Student: The target is a Bacteroidota protein of the glyoxalase/bleomycin resistance protein/dioxygenase superfamily. What is its binding site like?

Tutor: It spans several strands and their neighboring loops, mixing aromatic and polar side chains. All structures and binding effects here are computed, not measured.

Student: The target sequence is: MSVFYNNNKLAYRNFVEKTKQTIMKLNAGIITEKLAATKAFYTEILGFGITFENEFYLLMHTPGHTSELSFLLPNHPSQQPLFQTAFGGQGVYLTIEVDDVDTLYEEMKKKNVEIMIGIRDEPWGDRHFAIRDPNGVGIDLVKYSGQ

The starting binder, an 81-residue minibinder and our first parent sequence, is: MSARSNRRINELVAKYLAAIEANGGDLEAAFEDVRDEVEEIREELYEEAEEDDGADWAAGRTPEERRSLLDFLLYRLFPGL

The first trial is Arg61Tyr+Glu65Met+Phe72Trp. Binder Arg61 forms a salt bridge with target Glu68, Glu65 grazes target Lys25, and Phe72 rests on target Asn27 and Leu59. Is predicted binding weaker or stronger?

Tutor: Much weaker. Tyr61 meets target His65 and hydrogen-bonds to Glu68, Met65 has no steady partner, and Trp72 only skims the target. Binder Asp56 also loses its hydrogen bonds. Losing the charge pair may contribute, but three swaps share the result.

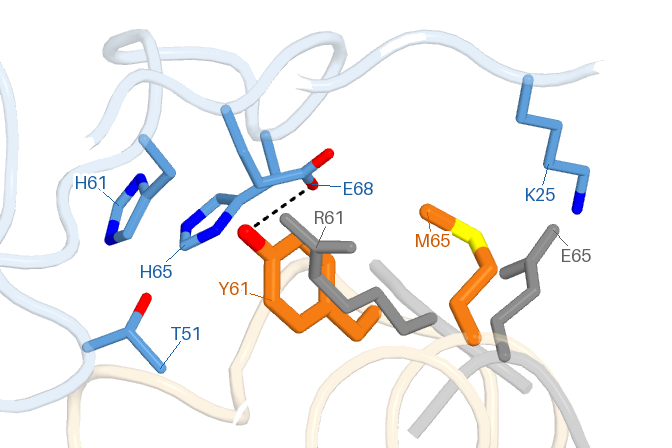
Arg61Tyr and Glu65Met near target Lys25, His65 and Glu68, with old side chains gray, new ones orange and target residues blue. Throughout, dashed lines are the polar contacts of just the one model drawn; a bond that most other predictions lack is treated as absent in the text.

Student: Binder Leu17 touches target His76 and Ser78, Ile20 touches Ser78, and Asp56 hydrogen-bonds to target His61 and His65. True or false: Leu17Arg+Ile20Leu+Asp56Ser strengthens predicted binding.

Tutor: False; it weakens. Arg17 gains a salt bridge to target Glu55 and Leu20 keeps Ser78, but Ser56 makes no lasting contact. The new charge pair apparently cannot offset the losses.

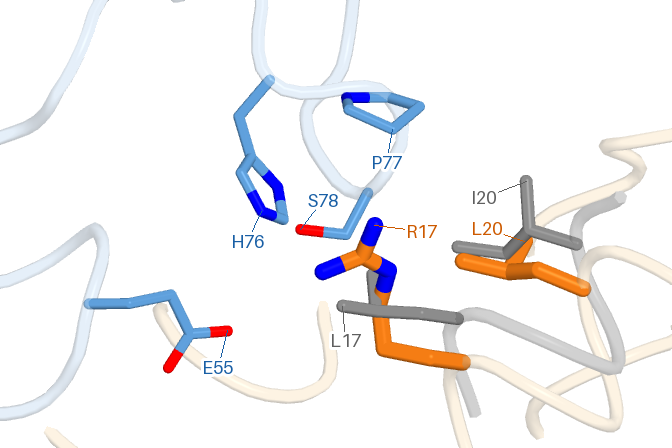
Leu17Arg and Ile20Leu beside target Glu55, His76 and Ser78.

Student: Binder Ile9 lies against target Phe52, while Ile41 has no regular target contact. Does Ile9Val+Ile41Leu show enhanced predicted affinity over the parent sequence?

Tutor: No, comparable, so the parent sequence stays. Val9 still reaches Phe52 and Leu41 remains off the interface, as suits such conservative swaps.

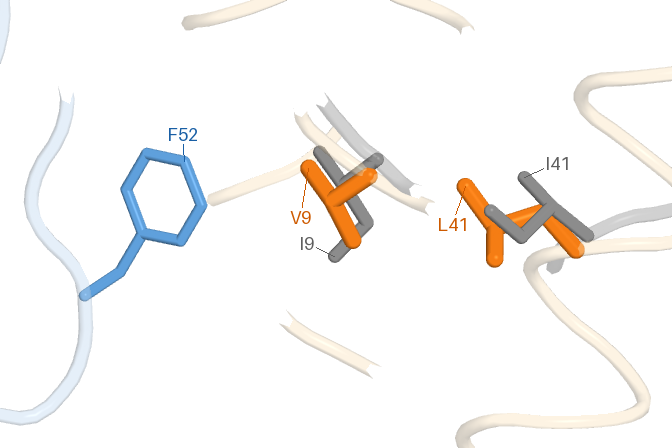
Ile9Val and Ile41Leu, with target Phe52.

Student: Next is Met1Gly+Asp56Gln+Arg76Tyr. Binder Met1 brushes target Thr51 and Phe52, Asp56 bonds to the two histidines, and Arg76 lies on target Tyr57 and Leu72 while hydrogen-bonding to Gln79. Can you tell me whether predicted affinity improves?

Tutor: No, it drops sharply, and the binder cannot be placed reliably. Tyrosine may be unable to copy arginine's flexible reach and hydrogen bonding, though the other swaps could also be responsible.

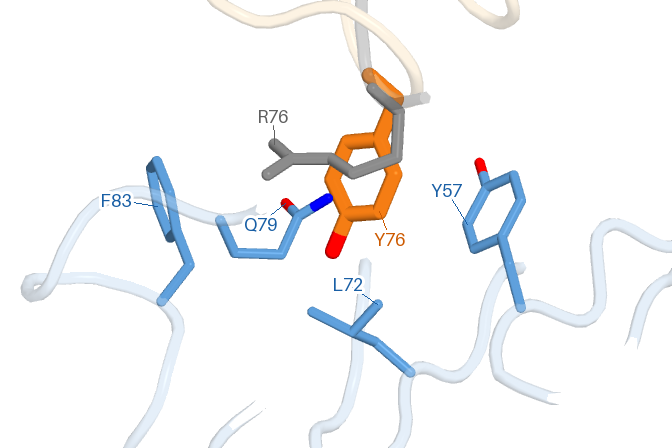
Arg76Tyr among target Tyr57, Leu72, Gln79 and Phe83.

Student: Arg61Ser+Phe72Tyr+Pro79Thr changes the binder's salt bridge to Glu68, its ring on Asn27 and Leu59, and its proline against target Ser78 and Gln79. Weaker or stronger in the prediction?

Tutor: Far weaker. Thr79 hydrogen-bonds to Ser78's backbone, but Ser61 and Tyr72 hardly reach the target, and binder Asp56 loses its bonds. As in the first trial, the loop around Arg61 seems to loosen.

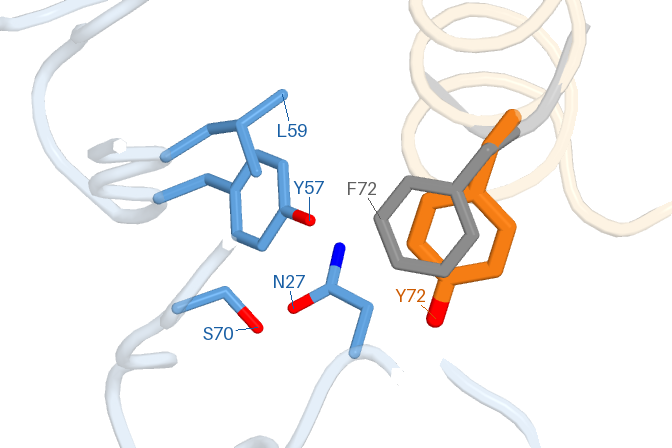
Phe72Tyr near target Asn27, Tyr57 and Leu59.

Student: Binder Val13 touches target Phe56, Leu27 covers target Ser78 through Gln80, and Leu77 sits against target Phe52, Phe56 and Tyr57. True or false: Val13Tyr+Leu27Ser+Leu77Tyr strengthens modelled binding.

Tutor: False; it gets much weaker, with no trustworthy bound arrangement. Two new rings might crowd the aromatic patch, while serine offers less packing surface than leucine.

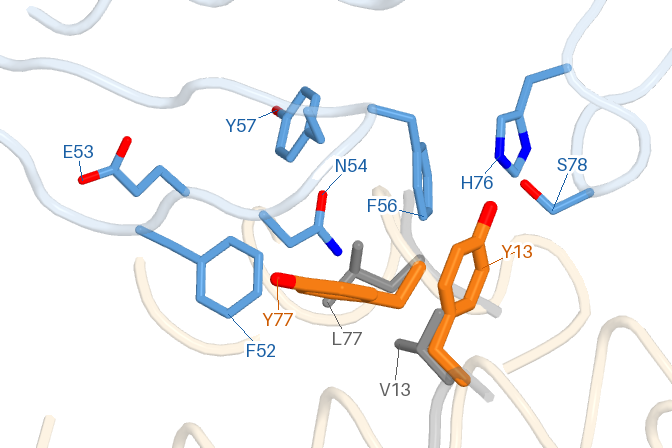
Leu77Tyr and Val13Tyr laid onto the earlier design's pose, near target Phe52, Phe56 and Tyr57.

Student: Binder Ile41 is off the interface, Ala59 touches target His65, and Phe72 meets Asn27 and Leu59. Does Ile41Leu+Ala59Lys+Phe72Ala enhance predicted affinity?

Tutor: Yes, and it becomes the parent sequence. Lys59 keeps the His65 contact, while Leu41 and Ala72 have no steady target partners. The ring at 72 is evidently dispensable here, but the contacts don't explain the gain.

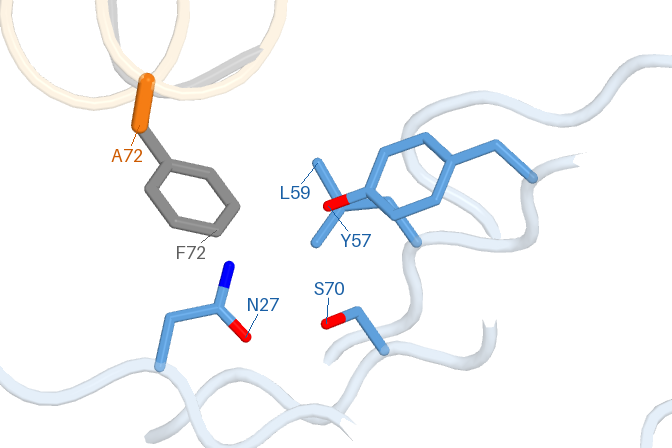
Phe72Ala near target Asn27, Tyr57 and Leu59.

Student: Binder Arg61 pairs with Glu68, and Leu73 contacts target Phe52, Tyr57 and Leu59. Tell me whether Arg61His+Leu73Val improves predicted affinity.

Tutor: No, it holds steady, and neither swap is kept. His61 leans on target His65 without the salt bridge, and Val73 reaches only Phe52. Binder Asp56 loses hydrogen bonds, while Met1 gains a backbone bond to target Thr51, perhaps compensating.

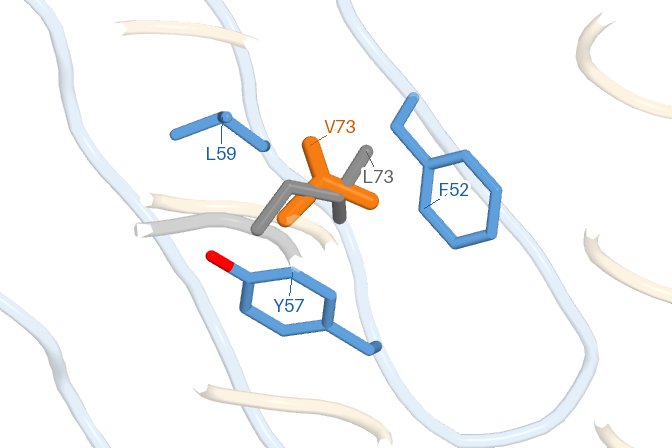
Leu73Val facing target Phe52, Tyr57 and Leu59.

Student: Binder Glu47 has no steady target contact, and Leu69 touches target Thr51 and Glu68. With Glu47Ala+Leu69Val, is computed binding weaker or stronger?

Tutor: Stronger, giving a new parent sequence. Ala47 stays off the interface and Val69 touches only Glu68. Binder Asp56 loses a bond to His65, but Met1 bonds to Thr51's backbone, Arg61 settles against His65, and Leu27 regains target Gln79. The smaller valine may let its neighbors seat better, though Ala47 could contribute.

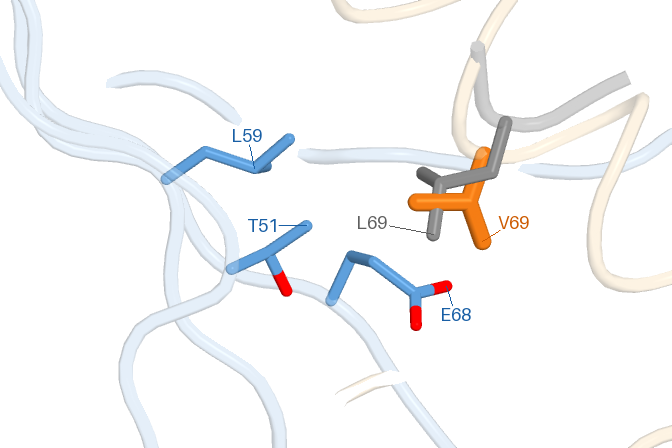
Leu69Val near target Thr51, Leu59 and Glu68.

Student: Binder Ile9 touches Phe52, and Arg61 now combines its salt bridge with packing on His65 and a bond to that residue's backbone. True or false: Ile9Tyr+Arg61Gln strengthens predicted binding.

Tutor: False; it becomes far weaker. Tyr9 still meets Phe52, and binder Trp57 gains a backbone bond to His65, but Gln61 retains only the packing. Losing arginine's charge and reach may matter, as may tyrosine's bulk.

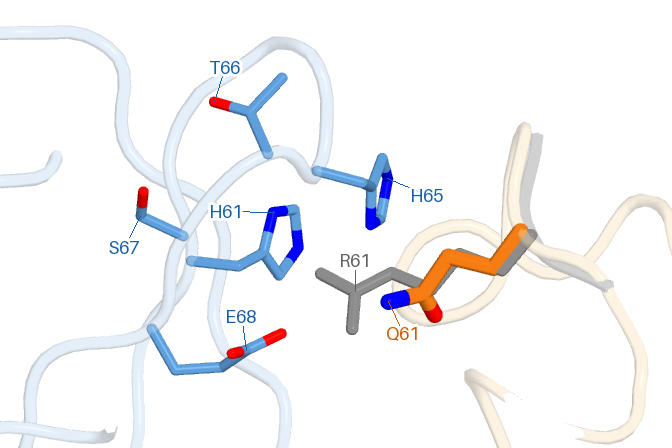
Arg61Gln beside target His65 and Glu68.

Student: Binder Lys59 touches His65, and Val69 touches Glu68. Does Lys59Ala+Val69Leu, restoring both starting residues, enhance predicted affinity?

Tutor: No, it is greatly diminished. Ala59 still touches His65 and Leu69 regains Thr51, yet binder Arg61 loses its hold on His65, and Leu27 leaves Gln79. At least one of Lys59 and Val69 matters, possibly by positioning the loop.

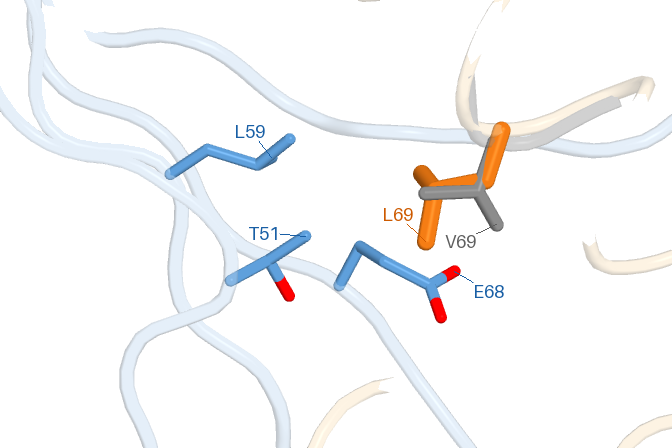
Val69Leu near target Thr51, Leu59 and Glu68, with the old binder laid onto the new pose.

Student: Leu27Pro+Arg61Met+Leu77His alters binder contacts with Ser78 through Gln80, with His65 and Glu68, and with the three aromatics, respectively. Can you say whether predicted affinity improves?

Tutor: No, it drops. His77 keeps all three aromatic contacts and hydrogen-bonds to target Asn54, but Pro27 and Met61 only graze the target. Two loosened contact points probably outweigh one new bond.

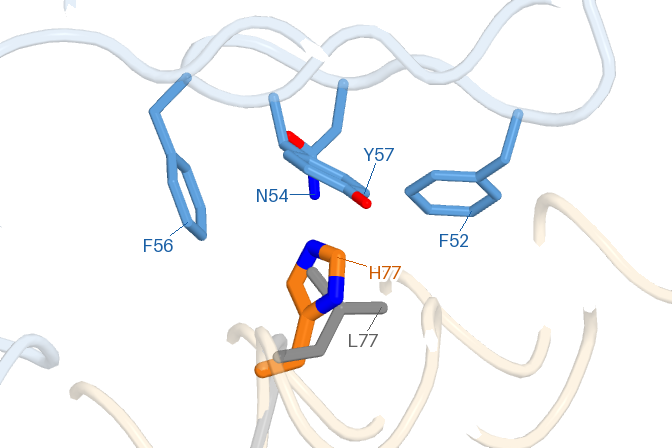
Leu77His among target Phe52, Asn54, Phe56 and Tyr57, with the old binder laid onto the new pose.

Student: Binder Met1 rests on Thr51 and bonds to its backbone, while Ile20 touches Ser78. Is Met1Trp+Ile20Thr predicted to bind more weakly or more strongly?

Tutor: Much more weakly. Trp1 contacts Thr51 and Phe52 but loses the backbone bond, binder Asn6 leaves Phe52, and Thr20 just brushes target Pro77. The large ring may displace the start of the helix, and threonine offers less nonpolar surface.

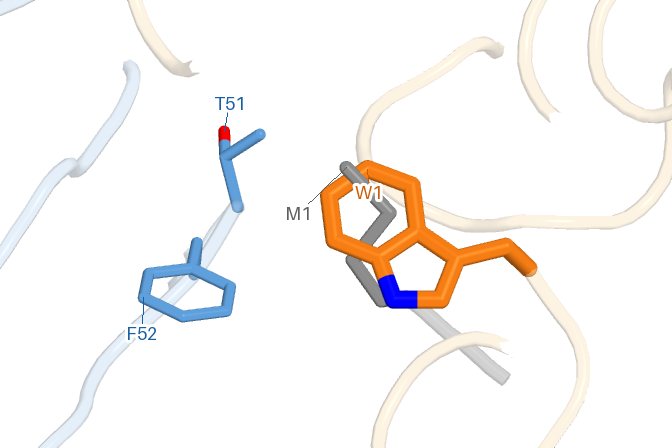
Met1Trp beside target Thr51 and Phe52.

Student: Binder Tyr16 grazes Ser78, Arg61 holds His65 and Glu68, and Val69 touches Glu68. True or false: Tyr16Asp+Arg61His+Val69Ile strengthens computed binding.

Tutor: False; it weakens. Ile69 keeps Glu68, but Asp16 has no steady contact and His61 scarcely reaches either partner. Histidine was tolerated at 61 earlier, so either the other swaps are responsible or this parent sequence relies more on arginine.

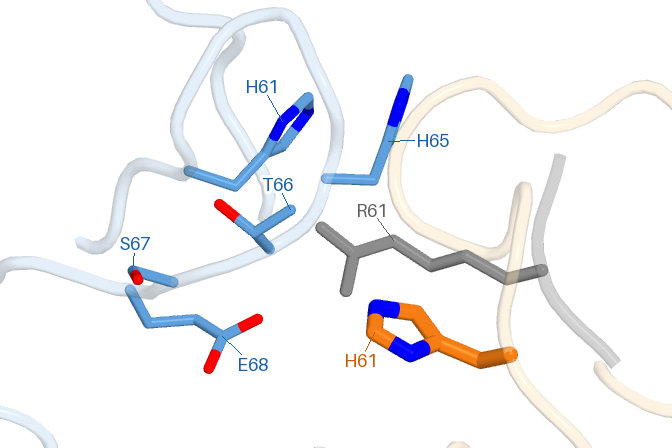
Arg61His near target His65 and Glu68.

Student: Binder Tyr16, Leu17 and Ile20 all border Ser78, with Leu17 also on His76. Does Tyr16Met+Leu17Tyr+Ile20Val show enhanced predicted affinity?

Tutor: No, diminished. Tyr17 hydrogen-bonds to His76, but none of the three holds Ser78, and binder Leu27 loses Gln79 and Gln80. Close packing along this target loop seems worth more than the added bond.

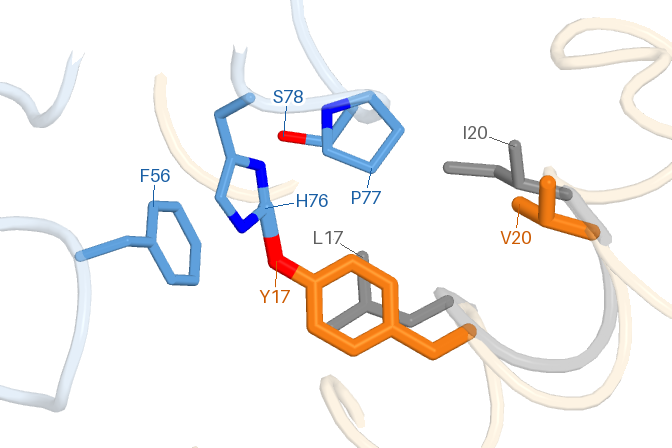
Leu17Tyr and Ile20Val beside target His76, Pro77 and Ser78.

Student: Binder Asn10 touches Phe52 and hydrogen-bonds to Asn54, Val13 touches Phe56, and Leu77 meets all three aromatics. Tell me whether Asn10Asp+Val13Ile+Leu77Arg improves predicted affinity.

Tutor: No, it falls steeply. Asp10 keeps its bond and Ile13 keeps Phe56, but Asp10 and Arg77 both lose Phe52, and binder Arg76 leaves target Leu72. Charges probably suit this nonpolar patch poorly.

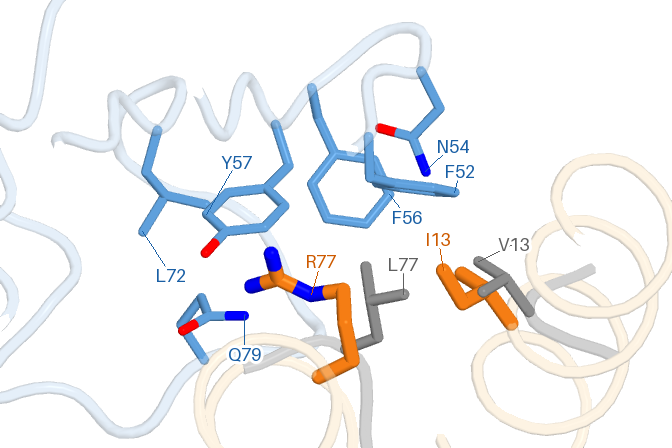
Leu77Arg and Val13Ile near target Phe52, Phe56 and Tyr57.

Student: Which design is best overall?

Tutor: The one carrying Ile41Leu+Glu47Ala+Ala59Lys+Leu69Val+Phe72Ala, with a confidently modelled interface and far stronger predicted binding than the start. Its sequence is: MSARSNRRINELVAKYLAAIEANGGDLEAAFEDVRDEVEELREELYAEAEEDDGADWAKGRTPEERRSVLDALLYRLFPGL

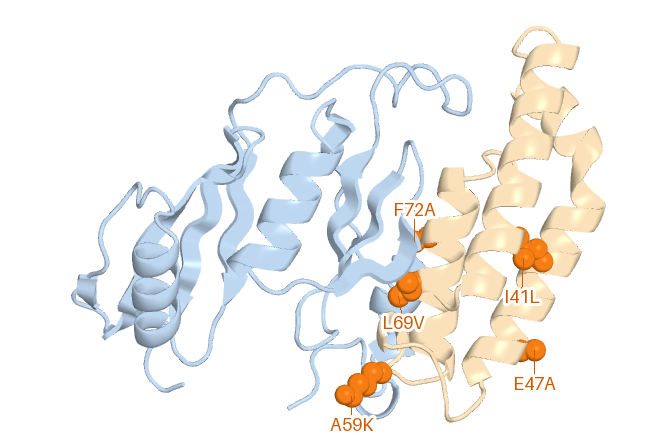
The final complex, target pale blue and binder pale orange, with side chains that differ from the start as orange spheres.

Student: What does this target want from a binder?

Tutor: The predictions favor aliphatic side chains at binder positions 9, 13, 73 and 77 against target Phe52, Phe56 and Tyr57, with neutral Asn10 bonding to Asn54. Binder Leu17, Ile20 and Leu27 supply nonpolar packing along the target's His76 to Gln80 loop. Binder Arg76 spans Tyr57, Leu72 and Phe83 while bonding to Gln79, and Met1 pairs with Thr51's backbone. At target His65 and Glu68, they favor binder Arg61 alongside Lys59 and compact Val69, while alanine suffices at 72.

They disfavor larger rings or new charges at the aromatic patch, shorter side chains along the Ser78 loop, and usually replacing Arg61. Since the swaps came in groups, these preferences are inferences from combinations.